The starting design is an antibody Fv modelled against a DUF6869 domain-containing protein from Gammaproteobacteria, where it sits across several helices and an adjoining loop.

Target: MDESLSTKWIEYHATGNKDLFWAWEELESMVRKAPEHAWLQILDIAAATENQEVLSSLAAGPLEDLIALHGLNFIERLETKARQNPEIARLVTGVWRNNIPDSVWERLHAIQTKYS

Starting design: VH: EVQLLESGGGLVQPGGSLRLSCAASGFTDSESFMSWVRQAPGKGLEWVSSIYPYSPFTYYADSVKGRFTISRDNSKNTLYLQMNSLRAEDTAVYYCARLSQDLTSSDTDEPVWGQGTTVTVSS VL: QAVLTQPASLSASPGASASLTCTLRSGISVFFYSIYWYQQKPGSPPQYLLRYNSDSDKQQGSGVPSRFSGSKDASANAGILLISGLQSEDEADYYCMIVHFSRLVFGGGTKLTVL

Computed backbone of the complex, before any changes:
């Protein structure tokens, strides 16, 4: 993960500073092209802020997209992280089912109802 | 039968406050994605605010952020919209709406809208 | 700029078909989003018609006739509401909607006239 990217991604969503749009673009690209790095980056962002507006954007953007594109690969890891970390369990409650297959969604939704 | 009933609309002066209620029946409000959507006279549908099930996450349109607060009271199965610092452009019919992502039953997951309550902001 | 764009009006004859489009902004792929469709007649609240994500992930609203159907046109980055066998009562405003960054995003609406 890139700690500079986490800091700038958080700042972009907290302030709306257009000069930081590259951080949004970078994480969006990572979700599509480097999902293992995106996974670690999402976790780093989640650990680096308590700002609920930033966290809601992290859930509804990068996390939701990672699960839509790669959910079979990450759902077990997400379950484990949510079980260990209440902040991750809360983050998962911000995911909408946009193009997420049934088998992945059932497991993700169980996190939403069980740990929230 | 799933139903939503809005109340609390009325005439209010600019700068005033109003609290809308949406009573839910036939489902548990706290287990659903609940929203307020408004429609100004002669205009289209505009999303105002949402609250997620099982979560502290709430969301607001930029036009209302800082002035409106969405909340729910689980003991009353009721959704609220507290509207402060009201402006003429807030004049609209306000609908509450339920969306669900529980895909085990398609009939229970159908979006449901209330009949609406009218808010008029004028001096 | 607008996330969803719908034509402001459309006219079609009774018995014909109308194809209502809901185009997503460049940079937002229709692939990721269920498209919700609503009908609204004057003086009434919006009525849910249907949701379409794919042929295996869609939902018809209760009591909504099968002549209403949804699809996507990937090359146009658009959701499509098809109304076949048009009837005079189909004259209404039609809105599309998606859930994007946890916001309900509506199109501007299409006024369908049946004449």
């Amino acid at each position: 993960m890139d700690e500079s990217l986490s800091t700038k991604w958080i700042e972009y969503h907290a302030t709306g500073n257009k000069d930081l749009f590259w951080a949004w673009e970078e994480l969006e690209s990572m979700v599509r092209k480097a999902p293992e790095h995106a996974w670690l980056q999402i976790l780093d962002i989640a650990a680096a802020t308590e700002n609920q507006e930033v966290l809601s954007s992290l859930a509804a953007g990068p996390l939701e997209d990672l699960i839509a594109l790669h959910g079979l690969n990450f759902i077990e890891r997400l379950e484990t992280k949510a079980r260990q970390n209440p902040e991750i369990a809360r983050l998962v409650t911000g995911v909408w089912r946009n193009n997420i297959p049934d088998s992945v969604w059932e497991r993700l939704h169980a996190i939403q109802t069980k740990y929230s | 039968e799933v139903q939503l009933l809005e109340s609390g609309g009325g005439l209010v002066q600019p700068g005033g406050s109003l609290r809308l209620s949406c009573a839910a029946s036939g489902f548990t409000d706290s287990e659903s994605f609940m929203s307020w959507v408004r429609q100004a006279p002669g205009k289209g549908l505009e999303w105002v605010s949402s609250i997620y099930p099982y979560s502290p996450f709430t969301y607001y349109a930029d036009s209302v952020k800082g002035r409106f607060t969405i909340s729910r009271d689980n003991s009353k199965n009721t959704l609220y919209l507290q509207m402060n610092s009201l402006r003429a452009e807030d004049t609209a019919v306000y609908y509450c709406a339920r969306l669900s992502q529980d895909l085990t039953s398609s009939d229970t997951d159908e979006p449901v809208w209330g009949q609406g309550t009218t808010v008029t902001v004028s001096s | 700029q607008a996330v969803l764009t719908q034509p402001a009006s459309l006219s079609a004859s009774p018995g014909a078909s109308a194809s209502l489009t809901c185009t997503l902004r460049s940079g937002i792929s229709v692939f990721f989003y269920s498209i919700y469709w609503y009908q609204q007649k004057p003086g009434s609240p919006p009525q849910y018609l249907l949701r379409y994500n794919s042929d295996s992930d869609k939902q018809q609203g209760s009591g909504v006739p099968s002549r209403f159907s949804g699809s996507k046109d990937a090359s146009a980055n658009a959701g499509i509401l098809l109304i076949s066998g048009l009837q005079s009562e189909d004259e209404a405003d039609y809105y599309c909607m998606i859930v994007h960054f946890s916001r309900l995003v509506f199109g501007g609406g299409t006024k369908l006239t049946v004449l």

Numbering is sequential along each chain, and HC and LC mark the binder's heavy and light chains. HC F33, HC L99, HC Q101 and LC V99 surround target W96, while the LC loops meet target N98 and N99. CDR-H2 lies over the helices bearing target S56, T93 and T113. All structures and binding effects here are computed from predicted complexes, not measured. Each trial mutates the parent, the best design so far, and is ranked against it.

Trial 1 makes HC Q101D in CDR-H3, and the modelled variant appears a far weaker binder. The glutamine lies against target W96 and W105, with a backbone hydrogen bond to the latter. The variant has no reliable pose, but a short, charged side chain plausibly fits poorly beside these tryptophans.

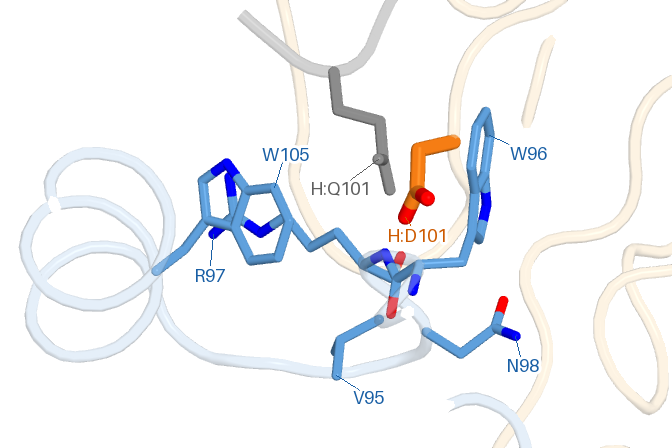
HC Q101D, overlaid on the parent's pose near target W96 and W105, with the old side chain gray, the new one orange and target residues blue. Here and below, any dashes link polar atoms that lie close in one sampled model; some don't hold up in repeat predictions, and the text doesn't count them.

For trial 2, LC N53S in CDR-L2, predicted binding deteriorates sharply. The asparagine hydrogen-bonds to target N99. Serine may be too short to keep that bond, although the variant cannot be placed well enough to tell.

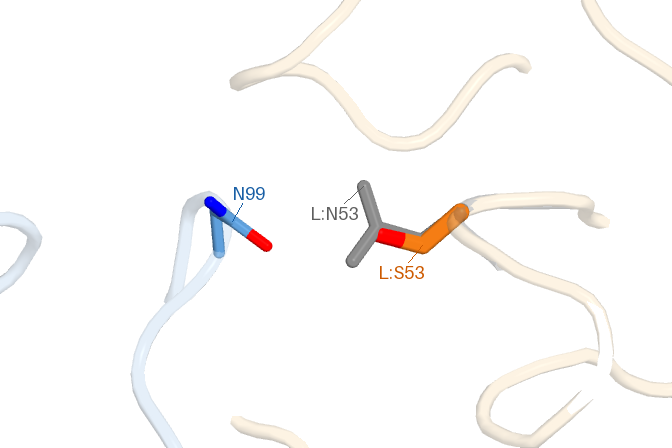
LC N53S, overlaid on the parent's pose beside target N99.

With HC Y52A installed in trial 3, the Fv is expected to bind far less well. This CDR-H2 tyrosine covers target T93 and G94 at the end of a helix. Alanine probably leaves that surface uncovered, and no dependable pose emerges.

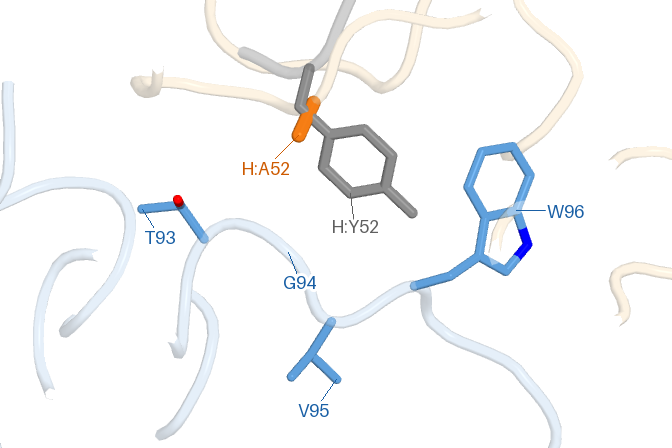
HC Y52A with target T93, G94, V95 and W96.

In trial 4, LC F32R shifts predicted binding favorably. The CDR-L1 phenylalanine touches target R32 and L69. The arginine instead forms salt bridges with target E64 and D65, rests on target A68 and hydrogen-bonds to the backbone of target N98. HC Q101 also trades its bond to target W105 for bonds to the backbone of target T93 and V95. Pairing with the acidic patch likely explains the gain, and the mutation is carried forward.

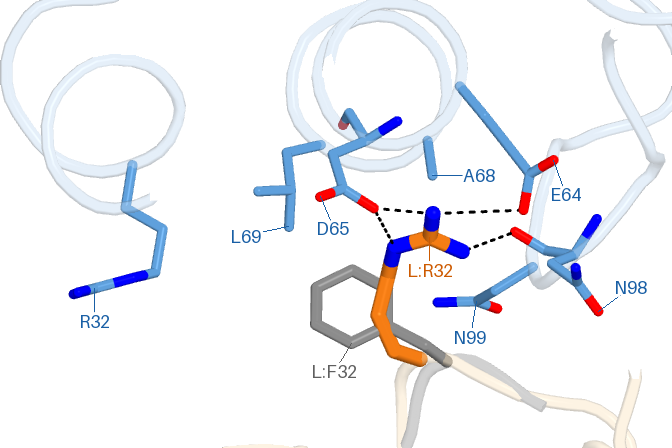
LC F32R among target R32, E64, D65, A68, L69 and N98.

Trial 5 combines HC S100V + LC S102T, which greatly decreases computed binding. Both CDR3 serines graze target W96, and the LC one also skims target S56, A60 and G94. Branched replacements may crowd the site or distort the loops, but the pose is uncertain and neither mutation is tested alone.

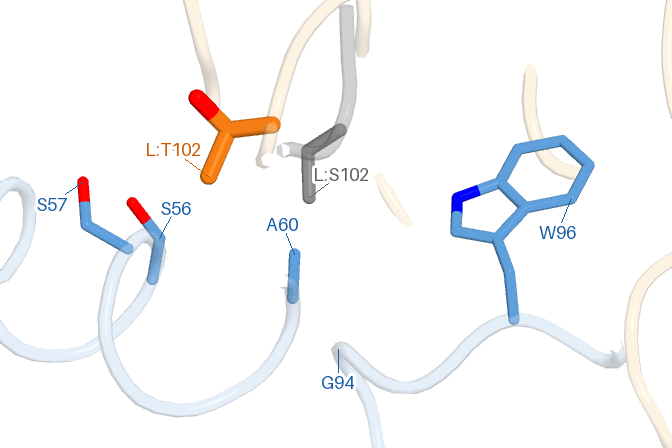
LC S102T, overlaid on the parent's pose near target S56, A60, G94 and W96.

When trial 6 introduces LC S34P in CDR-L1, recognition of the target is predicted to improve. Serine only brushes target N98, whereas proline sits against it. Elsewhere, HC F57 reaches target R90, LC F101 reaches target A60 and LC S102 bonds to the backbone of target G94, while CDR-H3 loses hydrogen bonds to target T93 and W105. A change in loop shape may reseat the Fv. This variant becomes the parent.

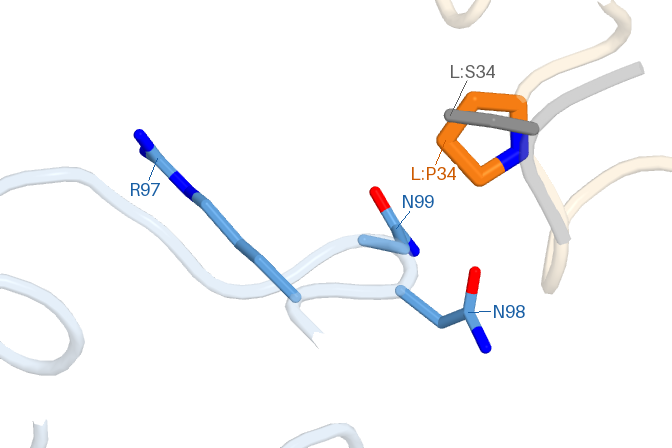
LC S34P beside target R97, N98 and N99.

The HC Y59F variant of trial 7 seems no different as a binder when modelled. Either CDR-H2 ring rests on target S56, suggesting that the hydroxyl adds little in this parent. The contacts recently gained with target R90, A60 and G94 lapse without evident cost. Tyrosine stays.

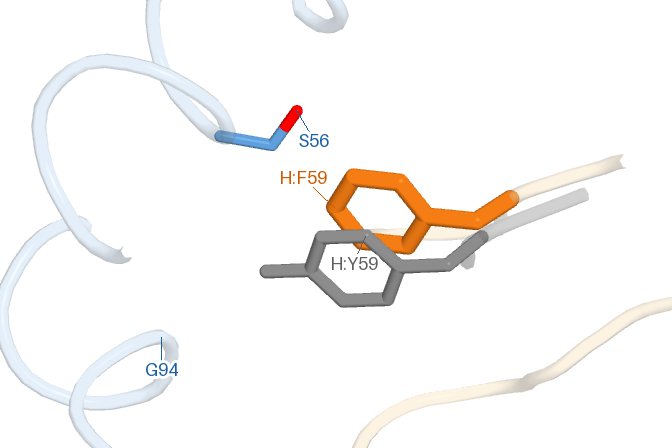
HC Y59F with target S56 and G94.

For trial 8, HC Q101L + LC V99G, predicted binding falls steeply. In the parent, the glutamine contacts target W96 and W105, while the CDR-L3 valine contacts target W96 and bonds through its backbone to target N98. The variant has no trustworthy pose. Disturbed packing around target W96 is a plausible cause, but the loss cannot be assigned to either mutation.

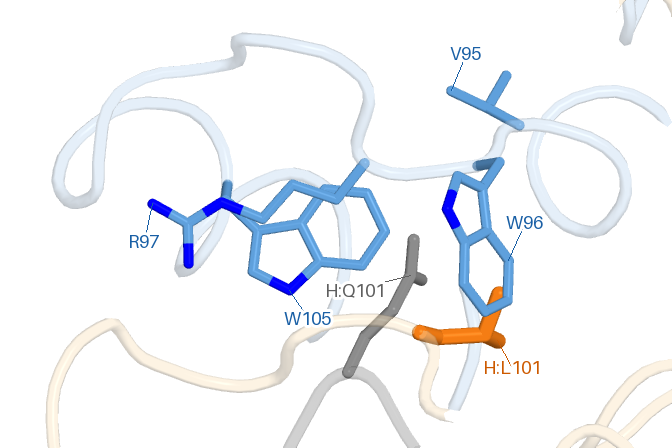
HC Q101L, overlaid on the parent's pose near target V95, W96, R97 and W105.

With LC P34G in trial 9, the Fv is predicted to be a roughly equivalent binder. Glycine replaces proline's packing against target N98 with a backbone hydrogen bond to it. The earlier gain may therefore reflect a loop geometry open to both residues more than the proline ring itself. Proline is retained.

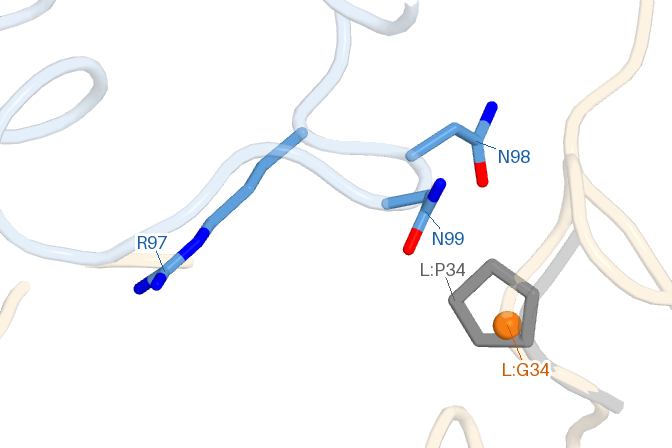
LC P34G beside target R97, N98 and N99.

In trial 10, LC F31Y + LC F101L shifts computed binding unfavorably. LC position 31 keeps its backbone hydrogen bond to target N99. In CDR-L3, LC F101 lies against target W24, A60 and G61, whereas leucine misses the tryptophan and hardly reaches the other two. That lost packing is the likelier cause, though the pair does not isolate it.

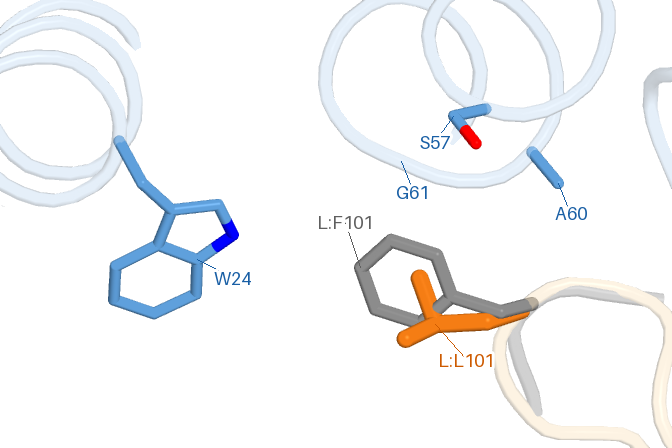
LC F101L with target W24, A60 and G61.

Trial 11 tests LC F31W, which leaves modelled binding essentially unaffected. This CDR-L1 position bonds to target N99 through its backbone before and after, which may explain why a larger ring is tolerated. The parent is unchanged.

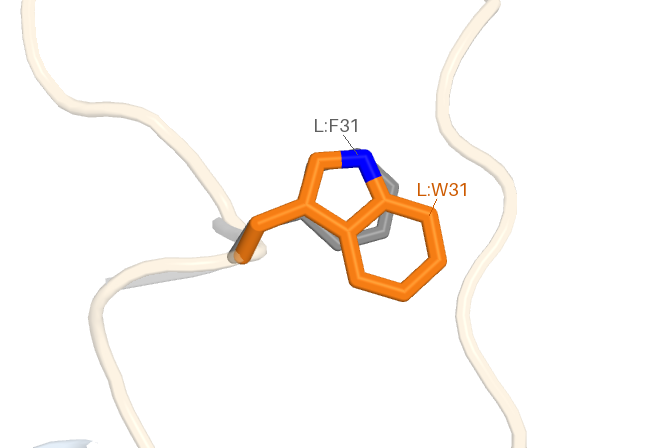
LC F31W, with no target residue near enough to be drawn.

When trial 12 makes LC F101I, recognition is expected to deteriorate severely. Isoleucine loses target W24 and G61 and only grazes target A60. HC L99 also loses its packing with target W96, and HC Q101 with target W105. Together with the leucine variant, this suggests that the small residues of this helical patch call for a broad, flat ring.

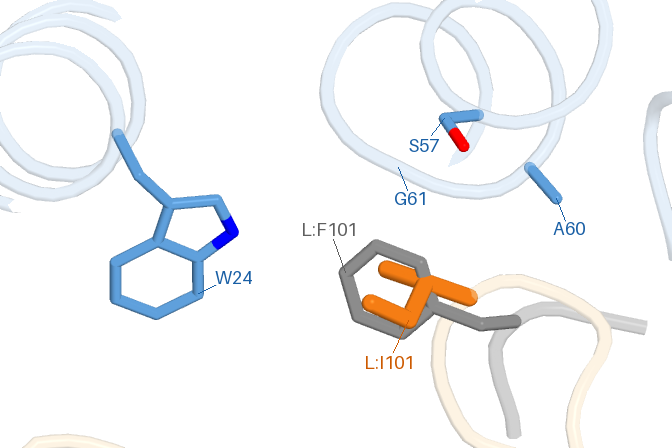
LC F101I with target W24, S57, A60 and G61.

The HC P56G + HC L103Y variant of trial 13 is modelled as a stronger binder. HC position 56 in CDR-H2 makes only marginal contact as either residue, and the CDR-H3 tyrosine lies against target R97 as leucine does. The HC S55 backbone gains a hydrogen bond to target R90, while HC Y59 bonds to the backbone of target S56 and takes over target A60 from LC F101. Glycine may let its loop settle, and an aromatic ring may suit the arginine's charged group, but their contributions are not separated. Both are carried forward.

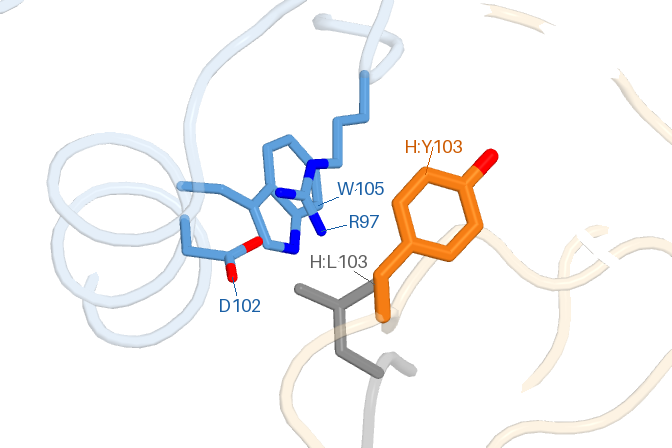
HC L103Y with target R97, D102 and W105.

For trial 14, HC Y52R, predicted binding holds about steady. Tyrosine here covers target T93, G94 and W96. Arginine keeps the contact with target G94 and hydrogen-bonds to the backbone of target T93 and V95. Given the alanine result, reaching this helix end seems to matter more than aromaticity. The parent keeps tyrosine.

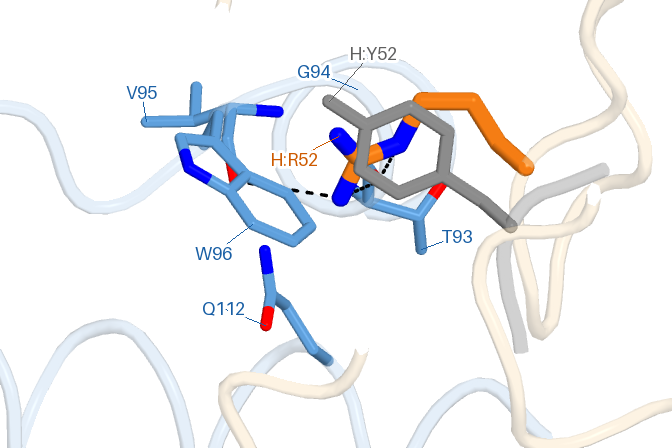
HC Y52R with target T93, G94, V95 and W96.

With HC F33V + HC Q101M in trial 15, the Fv is expected to bind about as well as the parent. Valine in CDR-H1 and methionine in CDR-H3 both maintain contact with target W96, although the glutamine's links to target V95 and W105 disappear. Those links seem dispensable in this setting, perhaps because methionine retains glutamine's length and neutrality. Neither mutation is kept.

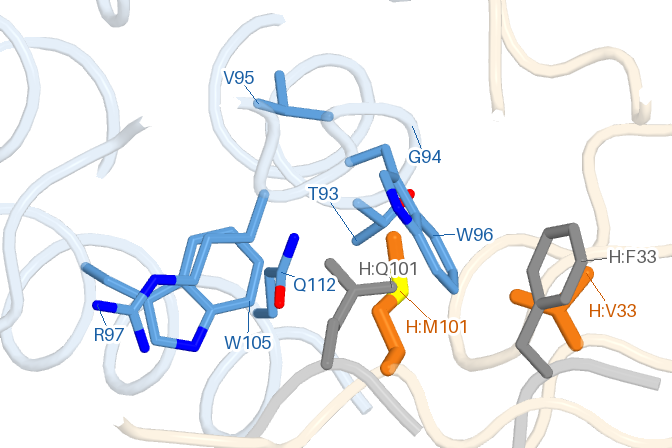
HC F33V + HC Q101M with target V95, W96 and W105.

In trial 16, HC T104I leaves computed binding roughly where it is. The CDR-H3 threonine has no consistent target partner, whereas isoleucine touches target E106. A hydrophobic contact with a glutamate probably offers little, and the mutation is not adopted.

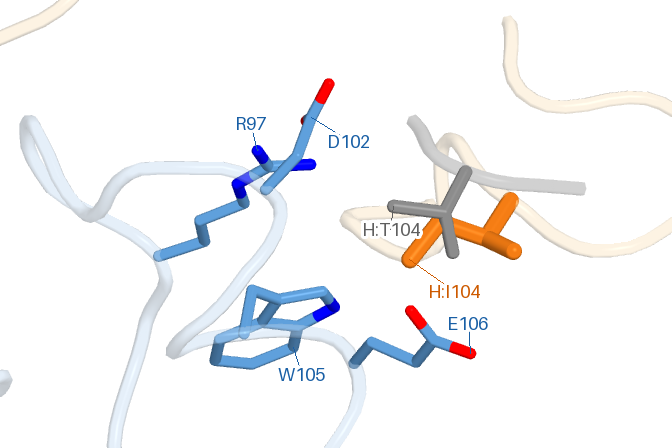
HC T104I with target R97, D102, W105 and E106.

The top-ranked design is the trial 13 variant, carrying HC P56G + HC L103Y + LC F32R + LC S34P. Its interface is confidently modelled, and it is predicted to bind far better than the start.

Final design: VH: EVQLLESGGGLVQPGGSLRLSCAASGFTDSESFMSWVRQAPGKGLEWVSSIYPYSGFTYYADSVKGRFTISRDNSKNTLYLQMNSLRAEDTAVYYCARLSQDYTSSDTDEPVWGQGTTVTVSS VL: QAVLTQPASLSASPGASASLTCTLRSGISVFRYPIYWYQQKPGSPPQYLLRYNSDSDKQQGSGVPSRFSGSKDASANAGILLISGLQSEDEADYYCMIVHFSRLVFGGGTKLTVL

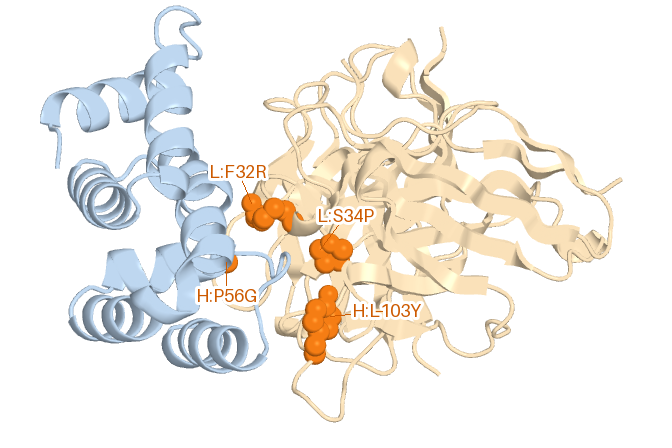
The final complex, with the target pale blue, the binder pale orange and the side chains that differ from the start as orange spheres.

The predictions favor a binder that encloses target W96 and holds the loop through target N99, with support from the neighboring helices. HC positions 33 and 99 and LC position 99 supply hydrophobic packing around that tryptophan, alongside a long, neutral side chain at HC 101. The models prefer arginine at LC 32 facing the acidic patch at target D65, asparagine at LC 53 for target N99, and phenylalanine at LC 101 against target W24 and G61. They also favor the reach of tyrosine or arginine at HC 52, proline or glycine at LC 34, and HC G56 together with HC Y103.

They disfavor aspartate at HC 101, shortened side chains at HC 52 or LC 53, and branched aliphatic replacements for LC F101. The combinations HC S100V + LC S102T and HC Q101L + LC V99G, both bordering target W96, are also predicted to be costly.